The starting design was a 121-residue nanobody modelled against a PadR-domain transcription regulator from Halobacteriales. All structures and binding outcomes here were computed, not measured. Numbering runs sequentially along each chain, without an antibody scheme.

Target: MTRTHEWHDLTGFQRDVLLVAASLEDGEEQVYGLAINRELEARYGCQVNHGRLYPNLDTLVEAGFVEKSALDRRTNEYRVTPAGASLLDVAHDEIEDARDGIDARVVADGEGSEGKR

Starting nanobody: QVQLQESGGGLVQAGGSLRLSCAASGTDFRIIRMGWYRQAPGKEREFVAAIYSSGFTEYADSVKGRFTISRDNAKNTVYLQMNSLKPEDTAVYYCAVSAIIPDTNRAKRYWGQGTQVTVSS

Backbone model:
């Protein structure tokens, strides 16, 4: 119930980087910086500068939400930590709460069991 | 900037307990993570435990069940209660604090000077 959740300490771009890193882990492949960059570019529909991406990715690492490890001498792997995953849970819950508020304002629940949630 | 003051280390017999403290002070920062790392002679520094401003906690497998991390938000202080200590727990323990620097929206990790914990058999 406090407003001390770390989700609100992140910028919008940092939140997007965290989300993308997590979504790429759905497969079993290593998640490296270029993969994150390309996925961000696909979602944004424009270039994402490496000079913007890597400092913000490093902020997530320093904050403890992403773990960085060497995949080889020139490539790093990134993984979302349990703490990072819990931030995504916070984001999910906030979105669900906002949507529930809109549904409640409409008043109608339908005929009992119609609602999806 | 953030200044860290560690305390609570010392010599203890195996099976004993110690409680480490680390107080963070300074201006213009928002703490998001406080924790402990340790470094034994000839080994790399390793993670021990961390607690986030939300209350979420993390522990290394080697200390899970024996160590408890907690924090006092009013004092910006993190504690590590170490029970059932083993000779393998002998190390210098470092407080680590991650904070957001408001003007930069970047996180920085700050380190304490370290406190010695020695567990005799």

All three CDR loops met the target. CDR1 formed a salt bridge to target D9. CDR2 hydrogen-bonded to target E6 and laid two aromatic rings against A83 and its surroundings. CDR3 stretched from target T11 and Q14 across to P55 and E62. Each mutant was compared with the best design so far, called the reference. Mutations are always in the binder.

## Mutant 1: S98H and R106M

Once S98H and R106M were introduced, the predicted interaction weakened. In CDR3, S98 had hydrogen-bonded to the backbone of target E62, and R106 had rested on target P55. Histidine may be too bulky for the serine's place, but no reliable pose emerged to show it.

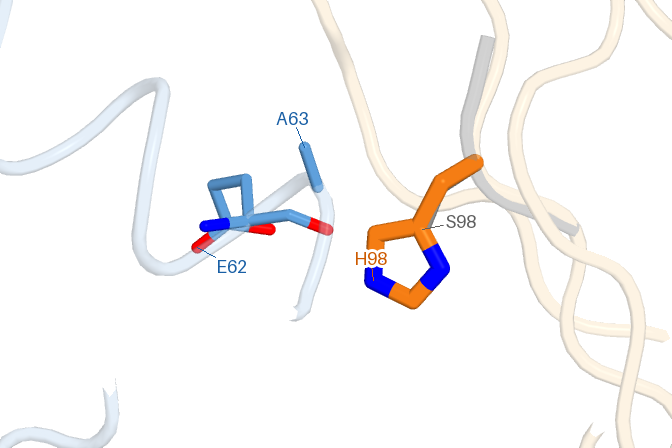
S98H overlaid on the reference pose near target E62 and A63, with the old side chain gray, the new one orange and target residues blue. These views use one predicted model apiece and draw its polar contacts as dashes; some don't hold up in repeat predictions, and the text doesn't count them.

## Mutant 2: S53L and R109K

With S53L and R109K, predicted binding declined, and the placement became uncertain. Leucine cannot reproduce the side-chain hydrogen bond from S53 to target E6. Lysine keeps the charge of R109 but has fewer donors for the backbone of target V61 and E62. Either change could have mattered.

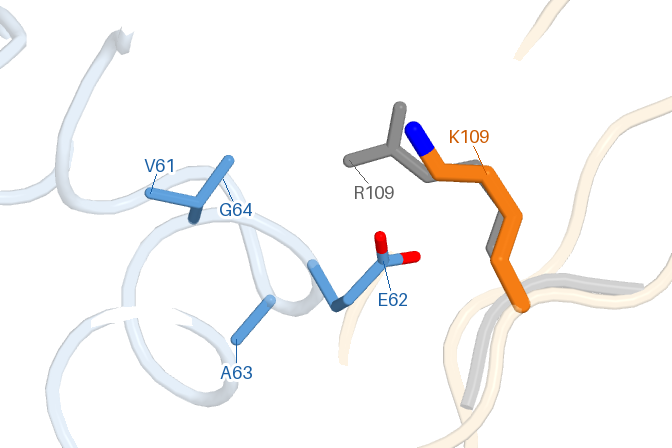
R109K superimposed on the reference beside target V61 through G64.

## Mutant 3: F56L and N105G

The F56L and N105G mutant was predicted to bind more weakly than the reference. F56 had covered target P82, A83 and S86, while N105 lay against target T11. Both replacements offer less packing surface, a plausible cost, though the model settled on no clear arrangement.

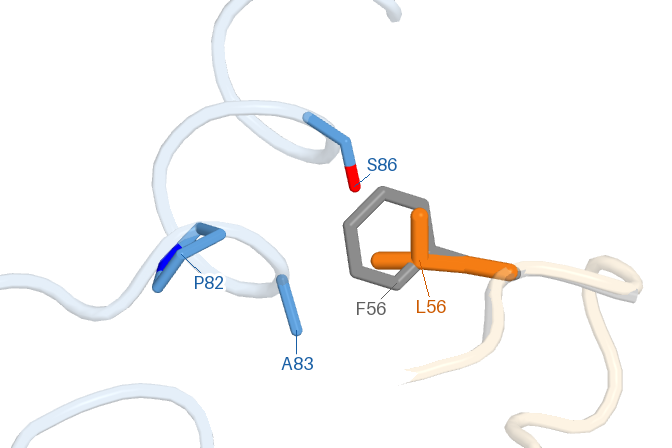
F56L overlaid on the reference near target P82, A83 and S86.

## Mutant 4: S53Y and R106L

Once S53Y and R106L went in, the predicted interaction strengthened greatly. Y53 gave up the serine's side-chain bond to target E6, kept the backbone bond and packed against target H5. L106 touched target N56 as well as P55. A broad ring beside histidine and a nonpolar group beside proline both make chemical sense, but their contributions cannot be separated.

Elsewhere, binder R109 gained a salt bridge to E62, Y52 bonded to the A63 backbone and R33 reached G64. Binder F56 lost P82, A107 lost A63, and R109 lost its bond to V61. This mutant became the reference.

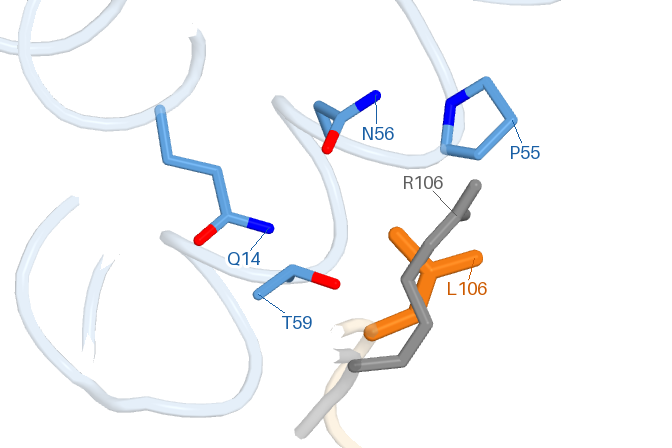
R106L among target Q14, P55, N56 and T59.

## Mutant 5: Y52F and S54M

When Y52F and S54M were added to the new reference, predicted binding fell sharply, leaving no dependable pose. Both sit in CDR2. Phenylalanine lacks the hydroxyl with which Y52 bonded to the backbone of target A63 and G64, and methionine lacks the one S54 offered to target E6. This pair alone could not tell which mattered.

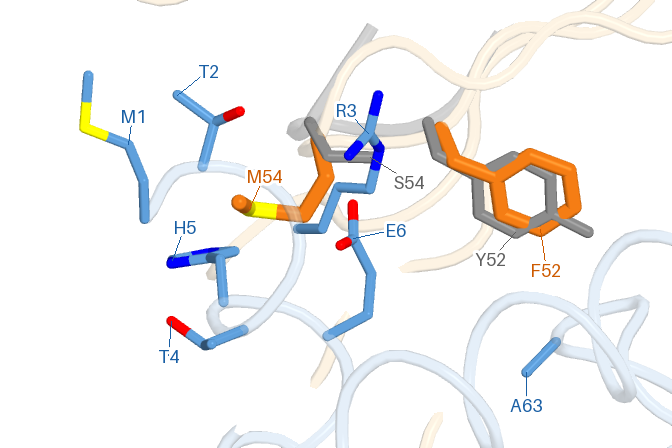
Y52F and S54M overlaid on the reference, with target M1 through E6 and A63.

## Mutant 6: L106S and A107L

The L106S and A107L mutant was expected to bind far more weakly. Serine removes most of the surface that L106 presented to target P55 and N56. Leucine might crowd target T59, which A107 had packed against and bonded through its backbone. The complex was too uncertain to check either idea.

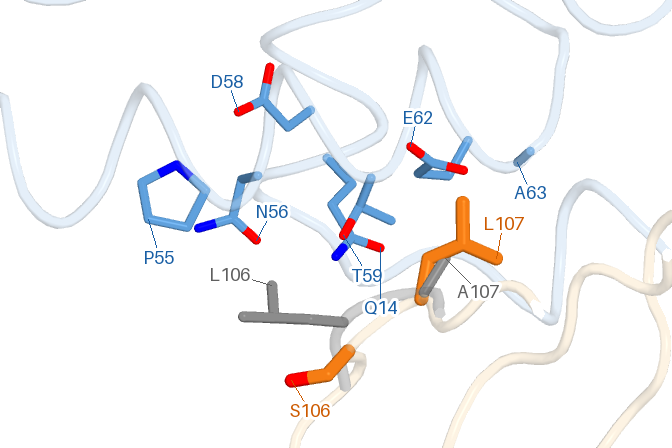
L106S and A107L superimposed on the reference near target P55, N56 and T59.

## Mutant 7: S54F and I100V

Once S54F and I100V were introduced, the modelled interaction weakened greatly. S54 had nestled by target R3 and E6, whereas I100 only grazed target D9 and T59. A rigid ring may fit poorly beside that N-terminal loop, although there was no trustworthy pose to inspect.

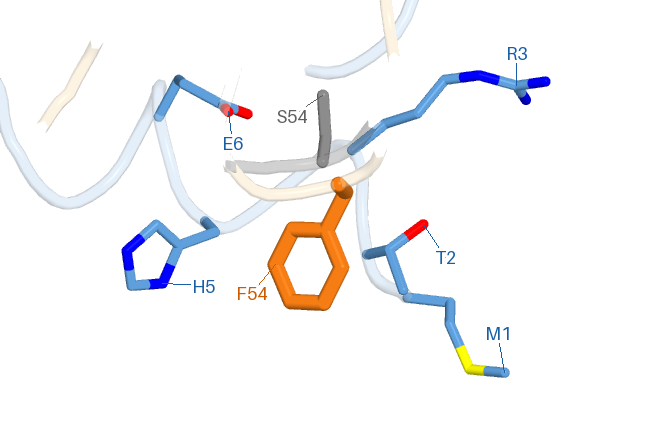
S54F overlaid on the reference near target R3, H5 and E6.

## Mutant 8: R33Y and E58Q

With R33Y and E58Q, predicted binding dropped steeply and the nanobody had no clear position. R33 in CDR1 had leaned on target G64, and E58 in CDR2 had only brushed target G64 and A83. Each mutation removes a charge, but such light contacts do not explain the drop.

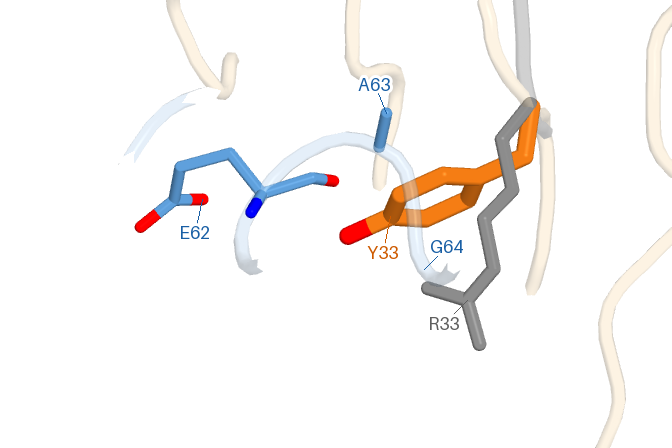
R33Y superimposed on the reference beside target E62, A63 and G64.

## Mutant 9: R30L and Y53Q

Combining R30L and Y53Q gave much weaker predicted binding. Leucine cannot form the salt bridge from R30 to target D9, and glutamine lacks the ring that Y53 set against target H5. Either loss might explain why no convincing complex formed.

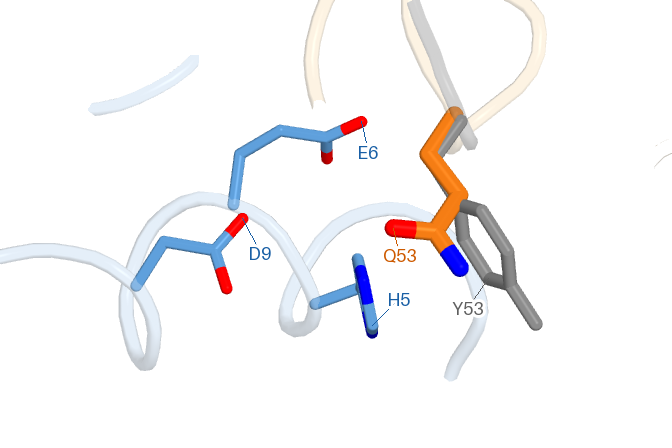
Y53Q overlaid on the reference near target H5, E6 and D9.

## Mutant 10: F56N and E58L

Once F56N and E58L were introduced, the predicted interaction became far weaker, with no settled pose. Small, polar asparagine seems a poor substitute for a ring lying on target A83 and S86. E58 had little contact to lose, though its charge may have counted.

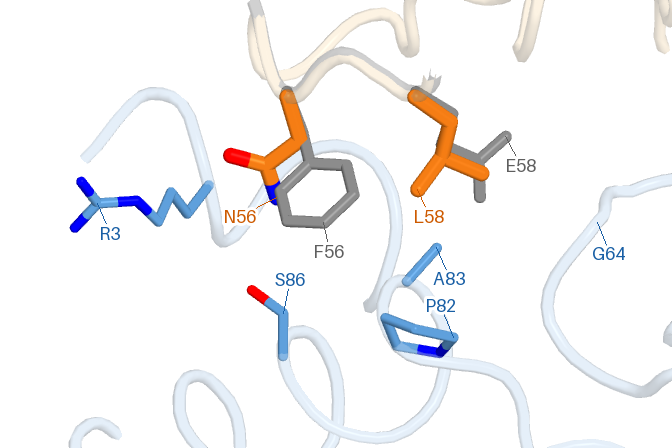
F56N and E58L superimposed on the reference near target G64, P82, A83 and S86.

## Mutant 11: F56L and N105G

When F56L and N105G were tried again, now alongside Y53 and L106, predicted binding declined. This time the contacts were readable. L56 kept target A83 but no longer reached S86. G105 kept the backbone bond to target Q14, which needs no side chain, but lost the packing on T11. Binder Y53 also left H5, and I32 traded A63 for E6. The smaller side chains apparently covered too little of the target.

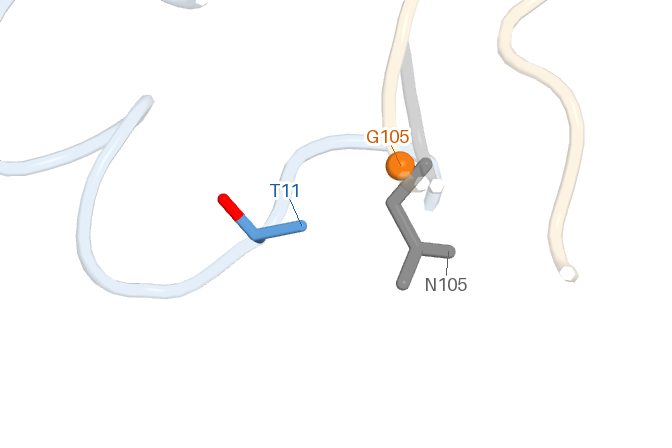
N105G beside target T11.

## Mutant 12: R30E and Y52Q

The R30E and Y52Q mutant was predicted to bind far less well, and it could not be placed reliably. Glutamate would put a negative charge opposite target D9. Glutamine can hydrogen-bond, but it probably cannot replace the ring that Y52 packed against target E6, F65 and A83.

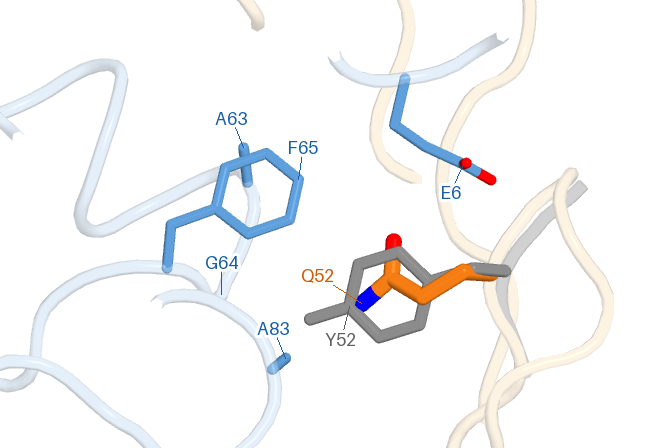
Y52Q overlaid on the reference among target E6, A63, G64, F65 and A83.

## Mutant 13: R30S and S98Y

Once R30S and S98Y went in, the computed interaction weakened greatly. Serine cannot pair charges with target D9, and tyrosine's hydroxyl lies much farther out than the one S98 offered to the backbone of target E62. With the pose unresolved, both remain possible causes.

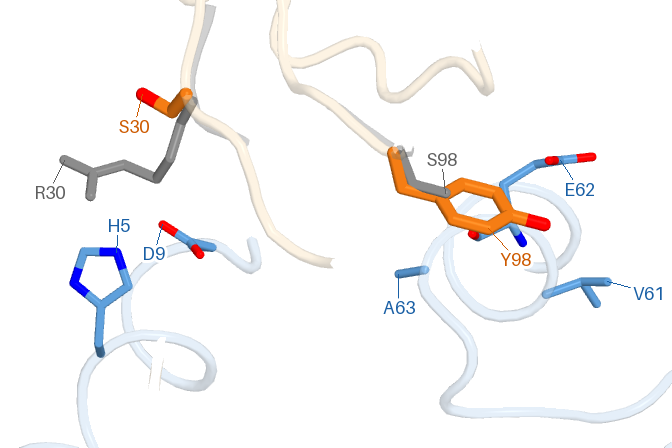
S98Y and R30S superimposed on the reference near target D9, E62 and A63.

## Mutant 14: R30I and Y52W

With R30I and Y52W, predicted binding fell heavily and no credible pose remained. The charge facing target D9 was again gone. Tryptophan keeps an aromatic surface, but its different shape and donor position may not suit the backbone of target A63 and G64.

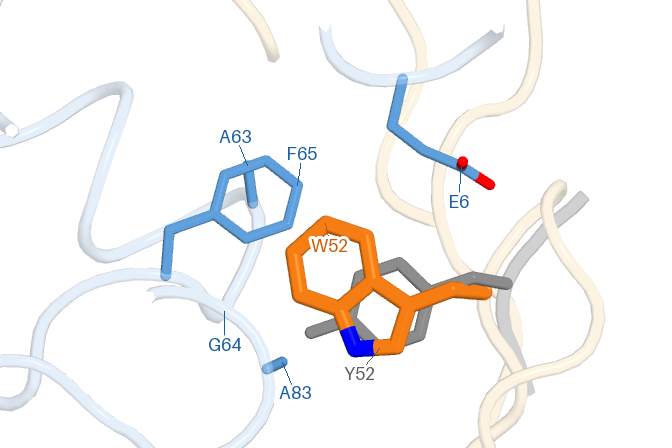
Y52W overlaid on the reference near target A63, G64, F65 and A83.

## Mutant 15: S54K and A107Y

The S54K and A107Y mutant was expected to bind much more weakly. Lysine might pair with target E6, but it would also bring positive charge near target R3. Tyrosine needs far more room than A107 occupied against target T59. The model left the arrangement undecided.

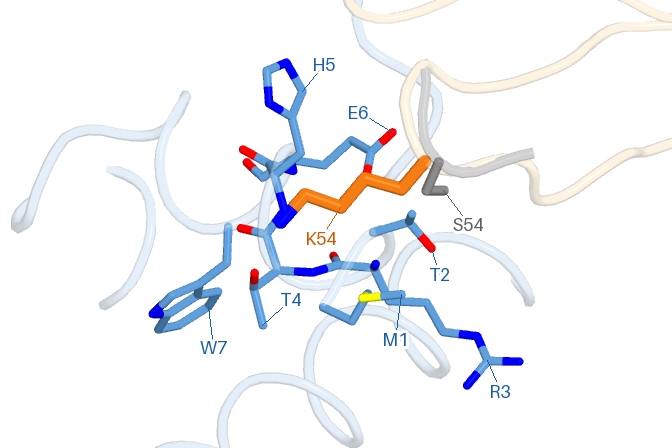
S54K superimposed on the reference beside target M1 through W7.

## Mutant 16: I100G and L106V

Once I100G and L106V were introduced, the predicted interaction weakened sharply, without a dependable pose. Valine may be too short to span target P55 and N56. I100 had hardly met the target, but glycine there could loosen CDR3.

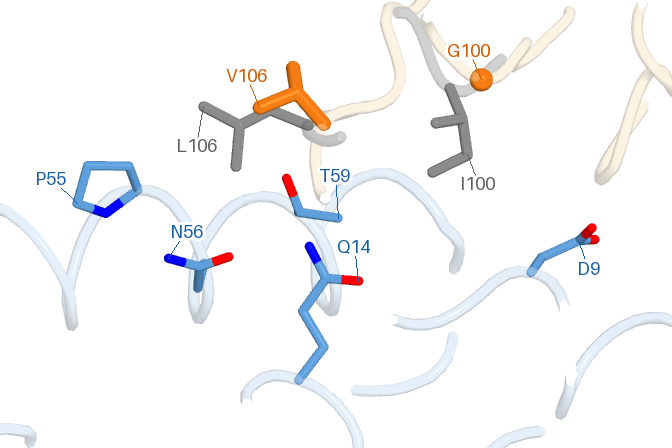
L106V and I100G overlaid on the reference near target D9, P55, N56 and T59.

## Mutant 17: I32N and L106W

With I32N and L106W, predicted binding declined steeply and the placement was doubtful. Asparagine makes a polar residue of I32, which had packed between target D9 and A63. Tryptophan may overfill the site by target P55 and N56.

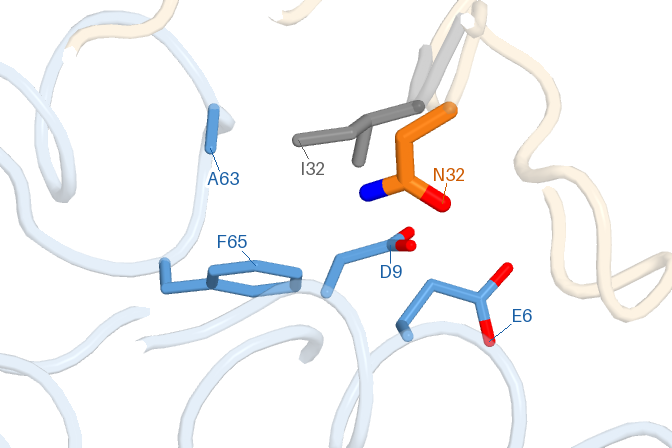
I32N superimposed on the reference among target E6, D9, A63 and F65.

## Mutant 18: R30S and Y52M

Pairing R30S with Y52M gave far weaker predicted binding and no clear complex. The salt bridge to target D9 was once more impossible. Methionine could supply some packing near target F65, but not tyrosine's bonds to the neighbouring backbone.

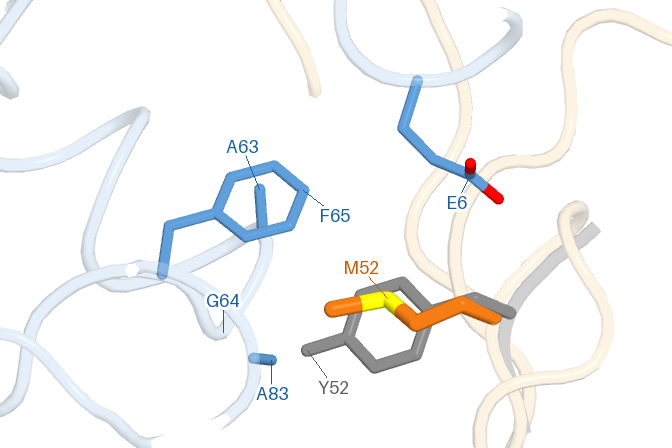
Y52M overlaid on the reference near target E6, G64, F65 and A83.

## Mutant 19: S54M and P102L

Once S54M and P102L were introduced, the predicted interaction strengthened. M54 gave up the serine's contact with target R3 and its side-chain bond to E6, but kept the backbone bond and packed on target H5, E6, S86 and L87. Its flexible, nonpolar chain thus linked the N-terminal loop to a helix. Binder I31 gained a backbone bond to R3, I32 traded A63 for E6, Y52 traded E6 for G64, and R33 left G64.

Position 102 made no lasting contact before or after, so M54 is the likelier contributor, although L102 might have reshaped CDR3. The result also casts suspicion on Y52F in mutant 5, which shared S54M. Both new mutations were kept.

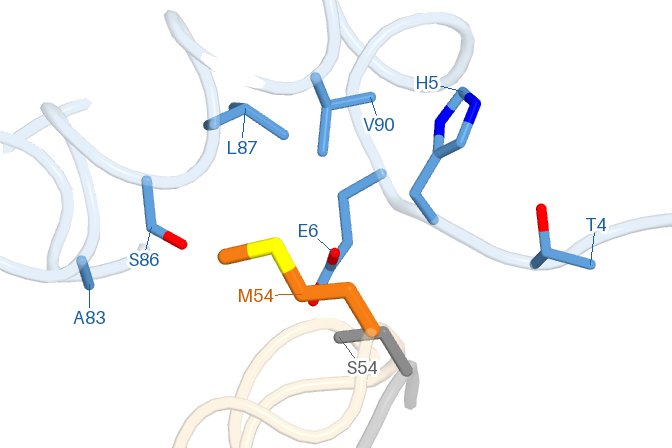
S54M among target H5, E6, S86, L87 and V90.

## The final design

Mutant 19 was the best overall, carrying S53Y, S54M, P102L and R106L. Its predicted binding was far better than that of the starting design, though its modelled interface was only moderately confident.

Final nanobody: QVQLQESGGGLVQAGGSLRLSCAASGTDFRIIRMGWYRQAPGKEREFVAAIYYMGFTEYADSVKGRFTISRDNAKNTVYLQMNSLKPEDTAVYYCAVSAIILDTNLAKRYWGQGTQVTVSS

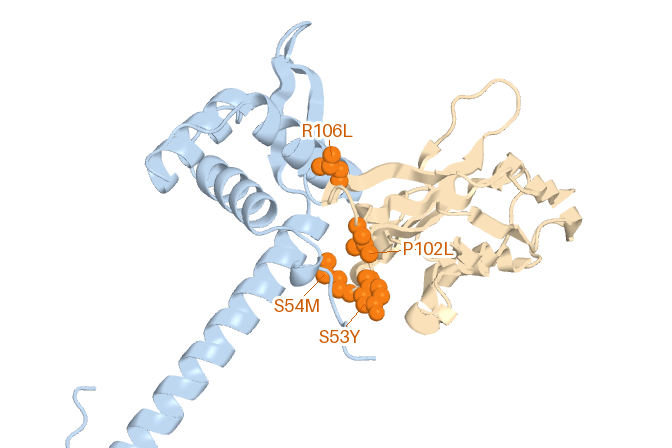
The whole final complex, with the target pale blue, the binder pale orange and the side chains that differ from the start as orange spheres.

## What this target wants

The predictions favored a CDR2 rich in packing surface: tyrosine at 53 along target R3 through E6, flexible methionine at 54 reaching L87, and phenylalanine at 56 over P82, A83 and S86. Binder Y52 supplied both a ring for F65 and a hydroxyl for the G64 backbone. In CDR1, they favored a positive R30 opposite target D9, with nonpolar I32 nearby. In CDR3, they favored N105 on target T11, leucine at 106 on P55, small A107 on T59, and S98 and R109 bonding to E62.

They disfavored mutants that replaced R30 or Y52, shrank F56, enlarged S98 or A107, or swapped L106 for something smaller or much bulkier. Because every mutant carried two mutations, these are leanings from paired changes, and no position was tested alone.